Designing a minibinder against an Obtectomera alcohol dehydrogenase

The target is an alcohol dehydrogenase from Obtectomera, and the sequence shown may be one domain of it.

Target sequence: MSREIKNKVILITGGATGIGYGAADRFLQNKALLVIILDIDEIQGNKSVNDLKYRYGENKAVFFKCDVTKDLEAVWDKLIATYNIDVLVNNAGIADEKDPKRLIDINLTALIQFSLKFMDQYRKDKLGDGGTIVNLSSIYGTFTDPYLPVYQATKFGVMAFTKSLGNQGNFKRTGVRVLALCPGLTKTKLTEVLITWDDNLNEEYAELLNNSPWQTVDKVSDAIIEIFEKAESGSGWVIDGGKPIREVDKF

The site spans two stretches of the target, Asp77 to Asn84 and Asp120 to Asp129, each running from a helix into a loop. The binder is a helical protein of 68 residues.

Starting binder: NLLDGLSEEEKQEIVDEAEKYGPRLADAAIGIIKGEASEELEKAFLEYLRKNRKRFKDNPVAQKIIER

The predicted pose of the binder on its target:
Amino acid sequence: MSREIKNKVILITGGATGIGYGAADRFLQNKALLVIILDIDEIQGNKSVNDLKYRYGENKAVFFKCDVTKDLEAVWDKLIATYNIDVLVNNAGIADEKDPKRLIDINLTALIQFSLKFMDQYRKDKLGDGGTIVNLSSIYGTFTDPYLPVYQATKFGVMAFTKSLGNQGNFKRTGVRVLALCPGLTKTKLTEVLITWDDNLNEEYAELLNNSPWQTVDKVSDAIIEIFEKAESGSGWVIDGGKPIREVDKF
Amino acid sequence: NLLDGLSEEEKQEIVDEAEKYGPRLADAAIGIIKGEASEELEKAFLEYLRKNRKRFKDNPVAQKIIER
């Protein structure tokens, strides 16, 4: 069933650059009422919001500085005091295997925390009007290899969380749809420098990446819109090599 | 009922405030005003206002209800 984007308020974590910024742009192209961009990078966040305001209108974008590991509670409280949010895009993420706690805290813990706060605020059986959560996983949430074990653990965790929270049994009661997108290699700042957990693998991994199919942010951003409009709650979708999306096999 | 003691103007104000946040909250307020709401709905409405009290901090009618 298609979902309408027009007049929706979209909250995006990690929205100053890359896939998050691309999603913001695509939601506004589809007549979203407002995109709210959260990012730790205040300079880039303000620049990105100013660009969106110039292109779409002064009232179409707003920025809040947010380190999702430290500021989540205070920023959430400020947001719900001001906005009625329809869509949460959990996009903030890193791939730094040398800091596993921070990797888990950003990619998984913060995503879970934002998702549960969104659920509690907007679930229909507690007088909300429902909504949609889009969780950015990865193709590394669908298979394993030897290079990024902590990153893969977080992205498998996002898949399990998405399928459970968004299960039809929960969606039927709550009206909050939960989706995952699993991008393959995408040309972003995150993927400019990828370091494995074991330095002995770094050269091999770099060669693998050099020989792999890459895709643009635009392809991934288009896929976010496509799954928002069409996907059933609890589903995960792959966008890899710029090819059409495909649904991840059920667990 | 939860809205007993509010003037007609105050009742309209809480409906108008609720409409900012969605039709389900607004419908709950209207149902309570009309005396058509269950005890469970009144409790859910109060719980919503208390959970979201920062959202309503500049609304004296909402604060009256929260303090009950």
């Amino acid at each position: 069933m298609s979902r309408e984007i027009k007049n929706k308020v979209i909250l995006i974590t990690g929205g100053a650059t890359g896939i998050g910024y691309g999603a913001a742009d695509r939601f506004l192209q589809n007549k979203a009422l407002l995109v709210i961009i959260l990012d730790i990078d205040e300079i880039q966040g303000n620049k990105s919001v100013n660009d969106l305001k110039y292109r779409y209108g002064e009232n179409k974008a707003v920025f809040f500085k947010c380190d999702v590991t430290k500021d989540l509670e205070a920023v959430w409280d400020k947001l719900i005091a001001t906005y009625n949010i329809d869509v949460l895009v959990n996009n903030a993420g890193i791939a730094d295997e040398k800091d596993p706690k921070r990797l888990i805290d950003i990619n998984l813990t913060a995503l879970i925390q934002f998702s549960l706060k969104f659920m509690d605020q907007y679930r229909k059986d507690k007088l909300g009007d429902g909504g949609t959560i889009v969780n950015l996983s990865s193709i590394y949430g669908t298979f394993t290899d030897p290079y990024l074990p902590v990153y893969q653990a977080t992205k498998f965790g996002v898949m399990a969380f998405t399928k459970s929270l968004g299960n039809q049994g929960n969606f039927k009661r709550t009206g909050v749809r939960v989706l995952a997108l699993c991008p393959g290699l995408t040309k972003t700042k995150l993927t400019e420098v990828l370091i494995t957990w074991d330095d002995n693998l770094n050269e091999e991994y770099a060669e693998l990446l050099n020989n792999s199919p890459w895709q643009t942010v635009d392809k991934v951003s288009d896929a976010i819109i496509e799954i928002f409009e069409k996907a059933e709650s609890g589903s995960g979708w792959v966008i890899d090599g710029g090819k059409p999306i495909r649904e991840v096999d059920k667990f | 009922n939860l809205l007993d003691g509010l003037s007609e103007e105050e009742k309209q104000e809480i409906v108008d405030e609720a409409e900012k946040y969605g039709p389900r909250l607004a419908d709950a307020a209207i149902g309570i005003i009309k005396g058509e709401a269950s005890e469970e709905l009144e409790k859910a409405f109060l719980e919503y206002l208390r959970k979201n009290r920062k959202r309503f901090k500049d609304n004296p009618v909402a604060q009256k209800i929260i303090e009950r």

All structures and outcomes here are predicted by a model, and none has been checked by experiment. Each candidate is compared with the current lead, the best design so far, which at first is the starting binder.

1. What does K20R do in the binder's first helix, where Lys20 only grazes the target's Asn84? Prediction: The candidate ranks about the same and is not kept. Arg20 makes no lasting contact with the target, so trading one positive side chain for another at this edge seems to matter little.

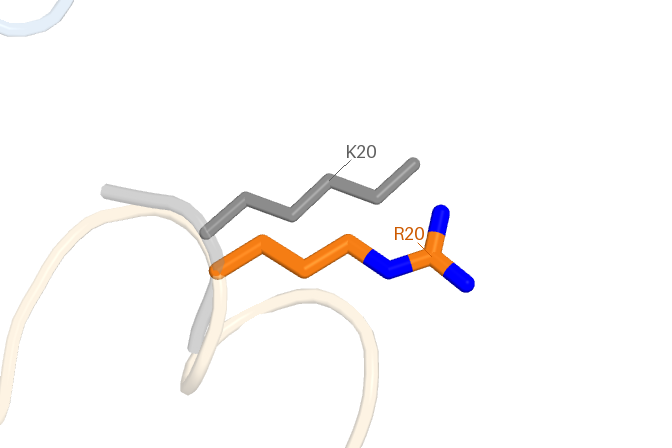
K20R, with no target residue near enough to draw; in the close-ups the old side chain is gray, the new one orange and target residues blue. Throughout, dashed lines are the polar contacts of just the one model drawn; the text goes by what most predictions agree on, which may be fewer bonds.

2. How does N52F fare in the third helix, where the binder's Asn52 hydrogen-bonds to the target's Gln121? Prediction: It ranks worse, and the model cannot place the binder reliably. Phenylalanine is bulkier and has no polar group to make that bond, and either difference could be responsible.

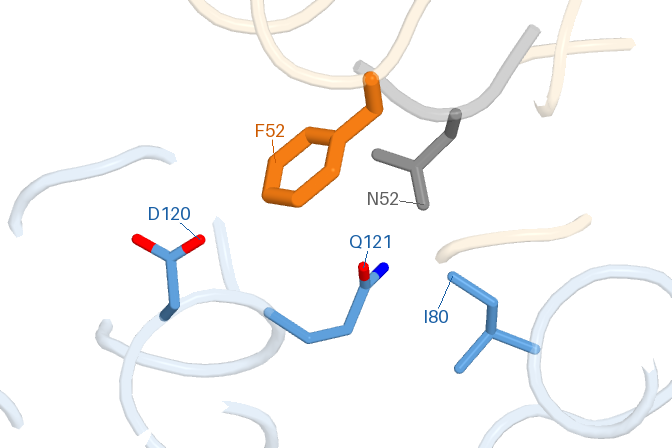
N52F with the target's Ile80, Asp120 and Gln121.

3. What if the same Asn52, the partner of the target's Gln121, becomes a charged residue through N52R? Prediction: The candidate is inferior by the score, with no dependable binding pose. Arginine can donate hydrogen bonds, so polarity alone appears insufficient, and length may matter.

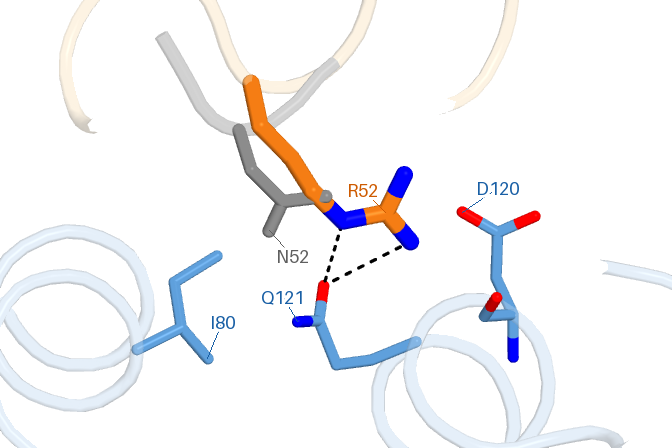
N52R with the target's Ile80, Asp120 and Gln121.

4. The binder's Phe45, in the third helix, rests against the target's Leu127. What comes of F45Y? Prediction: The ranking is essentially unchanged, and the current lead stays. Tyr45 also lies against Leu127, so the ring probably does the work while the added hydroxyl contributes little.

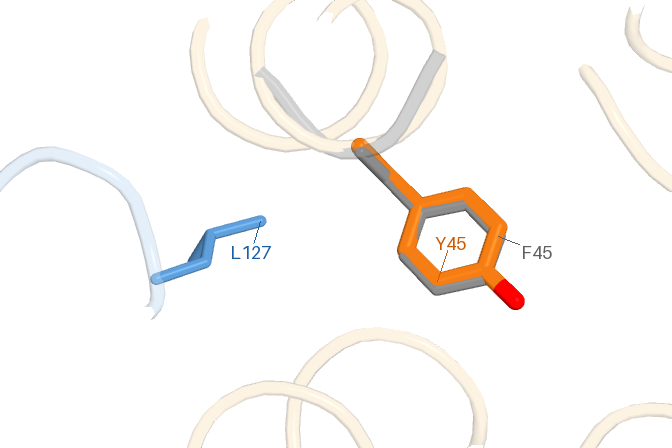
F45Y with the target's Leu127.

5. What happens when F45E replaces that ring, which touches the target's Leu127, with an acidic side chain? Prediction: Binding is predicted to be weaker, and no convincing pose emerges. Glutamate likely takes away nonpolar surface and puts a charge beside a leucine that cannot compensate for it.

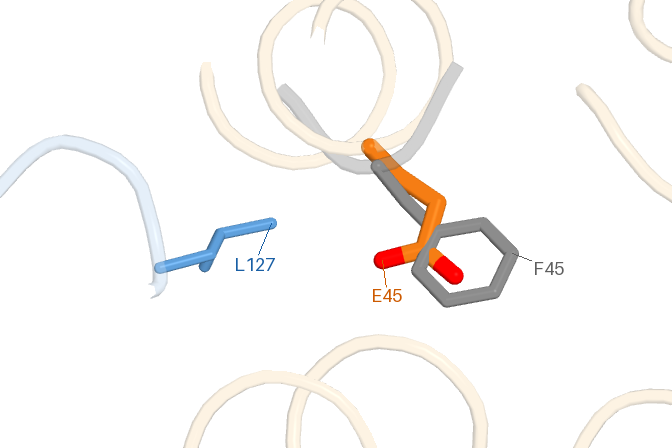
F45E with the target's Leu127.

6. The binder's neighbouring Ala44 also touches the target's Leu127. What is the effect of A44L? Prediction: This candidate ranks better and becomes the current lead, so Leu44 is carried forward. The new side chain keeps the contact with Leu127, and its larger nonpolar surface probably covers that leucine more fully than alanine's methyl group does.

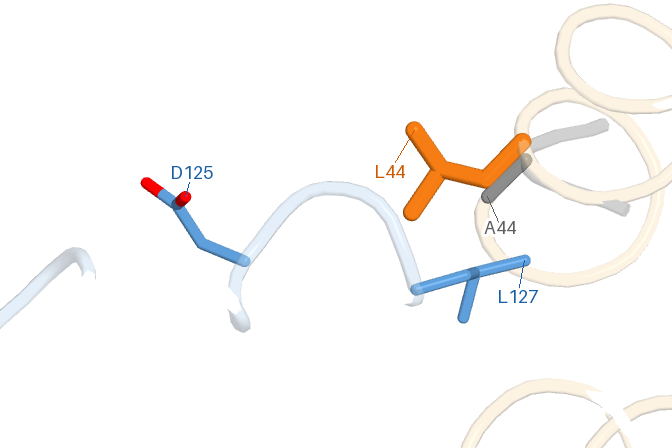
A44L with the target's Asp125 and Leu127.

7. How does K51L fare in the third helix, where the binder's Lys51 forms a salt bridge with the target's Asp120? Prediction: It ranks worse than the current lead. Leu51 still lies against Asp120 but cannot pair with its charge, which suggests that nonpolar contact is a poor substitute for the salt bridge.

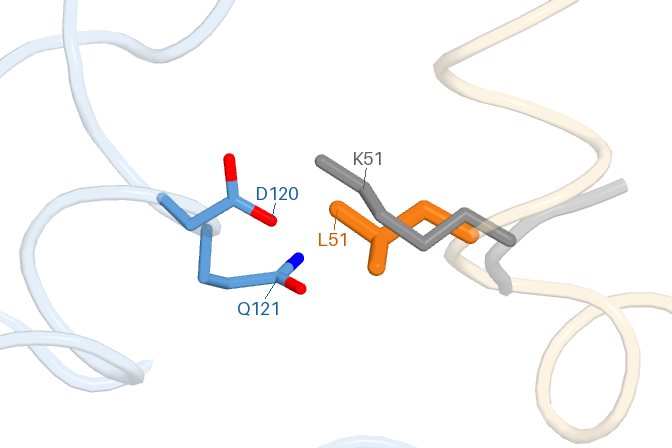
K51L with the target's Asp120 and Gln121.

8. In the second helix, the binder's Ala28 sits against the target's Leu127. What does A28Q do? Prediction: Predicted binding is far weaker, and the binder's placement becomes uncertain. Glutamine is both longer and more polar than alanine, so it may crowd Leu127 or bury an amide that has no partner.

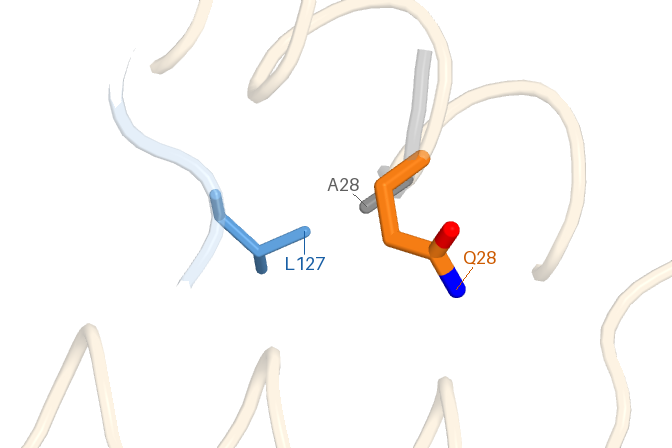
A28Q with the target's Leu127.

9. With Leu44 now beside it in the binder, what does F45E do at Phe45, which still contacts the target's Leu127? Prediction: The candidate ranks far worse, again without a reliable pose. The extra nonpolar surface at position 44 apparently cannot make up for exchanging the ring for a charge.

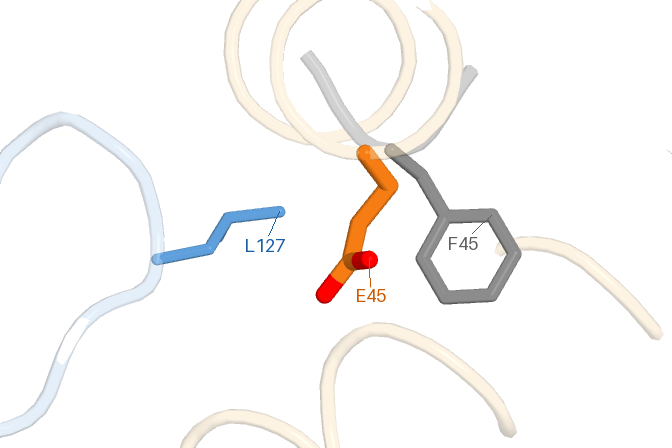
F45E laid onto the earlier design's pose, with the target's Leu127.

10. In the current lead, Tyr48 of the third helix leans on the target's Leu127. What follows from Y48N? Prediction: The two designs rank about level, and the change is not adopted. Asn48 hydrogen-bonds to the backbone of the target's Lys126, while the binder's Leu41 comes against Leu127. A backbone hydrogen bond to the target's Asn84 also shifts from the binder's Tyr21 to its Lys20. These adjustments may offset the loss of the ring.

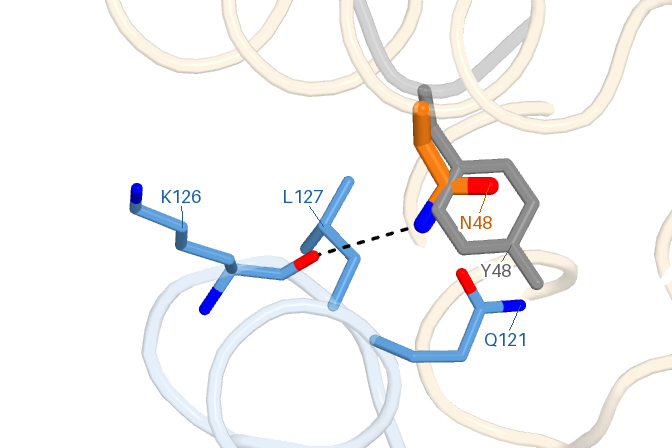
Y48N with the target's Gln121, Lys126 and Leu127.

11. What does N52K do to the current lead, where Asn52 hydrogen-bonds to the target's Gln121? Prediction: It is far inferior by the score, and the model settles on no trustworthy pose. Like arginine, lysine is long and positively charged, and it probably fits poorly where a short amide meets Gln121.

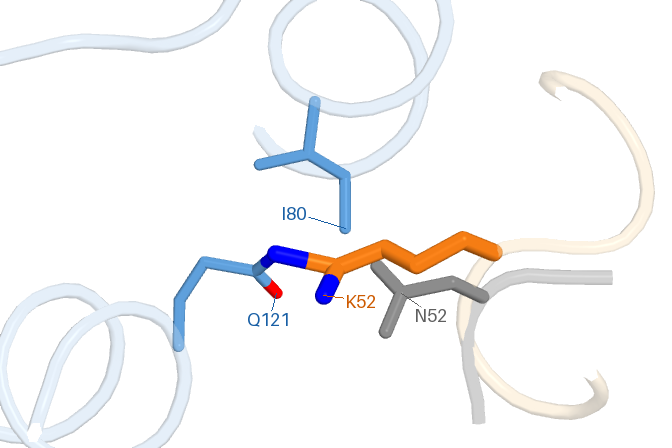
N52K with the target's Ile80 and Gln121.

12. The binder's Arg55, in the third helix, hydrogen-bonds to the backbone of the target's Ile80 and Tyr83 and touches Ala81. How does R55H fare? Prediction: It ranks worse. His55 lies against Asp77, Ile80 and Ala81 without making those bonds, probably because it lacks arginine's reach. Elsewhere, the binder's Asn52 loses its bond to Gln121, and its Arg24 gives up a salt bridge with Asp129 while gaining contact and a hydrogen bond with Gly128. The cost may therefore be spread across the interface.

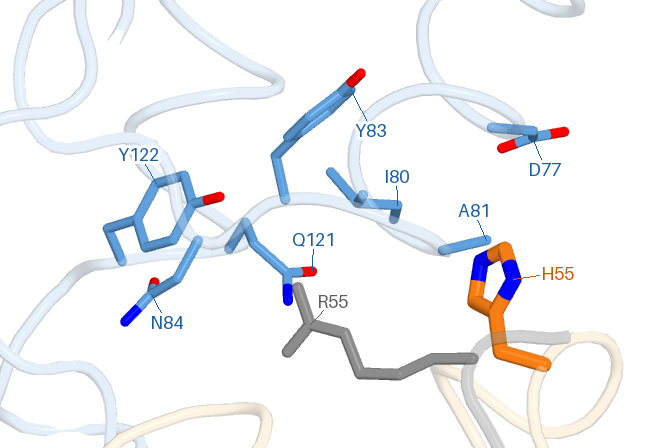
R55H with target residues including Asp77, Ile80, Ala81 and Tyr83.

13. What about N52Q, which lengthens by one carbon the binder's amide side chain that bonds to the target's Gln121? Prediction: Modelled binding is weaker. Gln52 only brushes Ile80, Asp120 and Gln121, and the hydrogen bond is gone. Every replacement tried here is larger than asparagine and ranks worse, which points to a need for a short, well-placed amide.

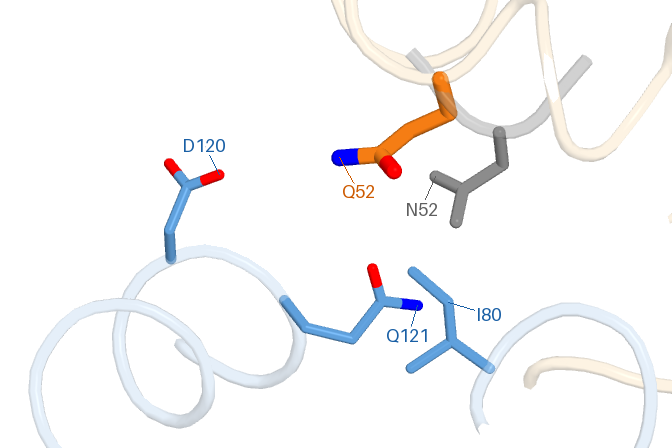
N52Q with the target's Ile80, Asp120 and Gln121.

14. What comes of R55P at the binder's Arg55, which touches the target's Ala81 and bonds to the backbone of Ile80 and Tyr83? Prediction: The candidate ranks far worse and has no dependable pose. Proline's side chain cannot make those hydrogen bonds, and it may also distort the third helix, which would explain a larger loss than with histidine.

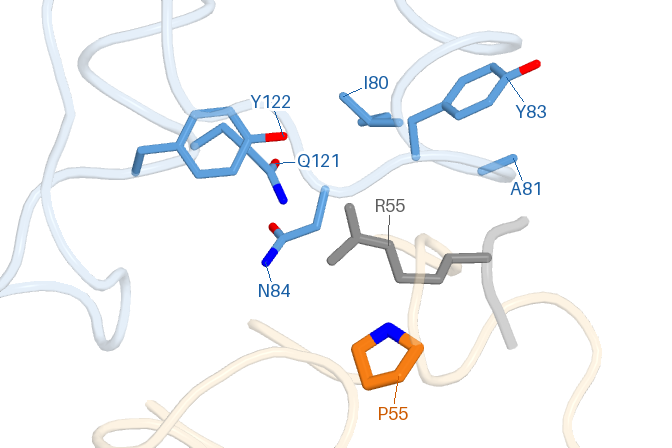
R55P laid onto the earlier design's pose, with target residues including Ile80, Ala81 and Tyr83.

15. In the first helix, the binder's Tyr21 has a backbone hydrogen bond with the target's Asn84. What does Y21W do? Prediction: The candidate is far superior by the score and becomes the current lead. Trp21 keeps that bond and also rests against Thr82 and Asn84, so its broader ring likely covers surface that tyrosine leaves open. The binder's Arg24 gains contact with the target's Gly128, and its Arg55 gains a hydrogen bond to Tyr122, both of which may contribute.

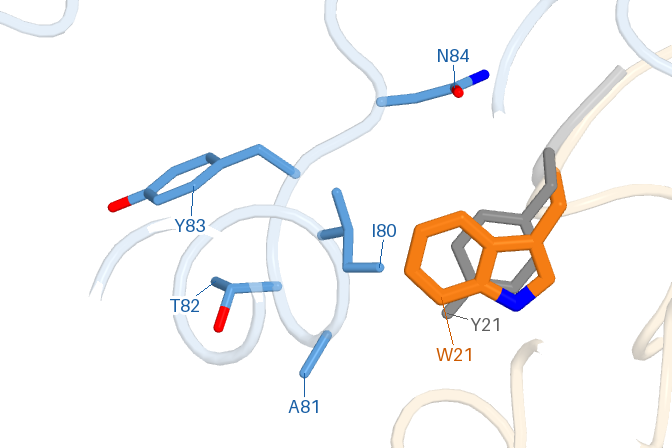
Y21W with the target's Ile80, Ala81, Thr82, Tyr83 and Asn84.

The best design overall carries A44L and Y21W. It ranks far better than the starting binder, and its interface is predicted with confidence.

Final binder: NLLDGLSEEEKQEIVDEAEKWGPRLADAAIGIIKGEASEELEKLFLEYLRKNRKRFKDNPVAQKIIER

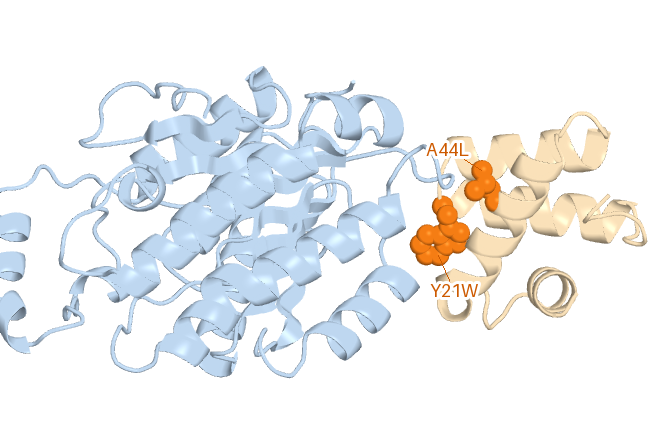
The whole final complex, with the target pale blue, the binder pale orange and the side chains that differ from the start as orange spheres.

What does this target want from a binder? The predictions favor a nonpolar cradle for the target's Leu127, formed by the binder's Leu25, Ala28, Leu44, Phe45 and Tyr48. Within it they favor leucine over alanine at 44, alanine over glutamine at 28, and an aromatic ring at 45, while 48 also tolerates asparagine. At binder position 21, they favor the broad ring of tryptophan against the target's Thr82 and Asn84.

The favored polar contacts are specific: the binder's short Asn52 for Gln121, its positive Lys51 for Asp120, and its long Arg55 for the backbone of Ile80 and Tyr83. The binder's Lys54 pairs with Asp77, and its Pro23 and Arg24 meet the loop around Asp129, though no candidate tests these positions. The predictions argue against glutamate at 45, a longer polar residue at 28, larger side chains at 52, losing the charge at 51, and histidine or especially proline at 55.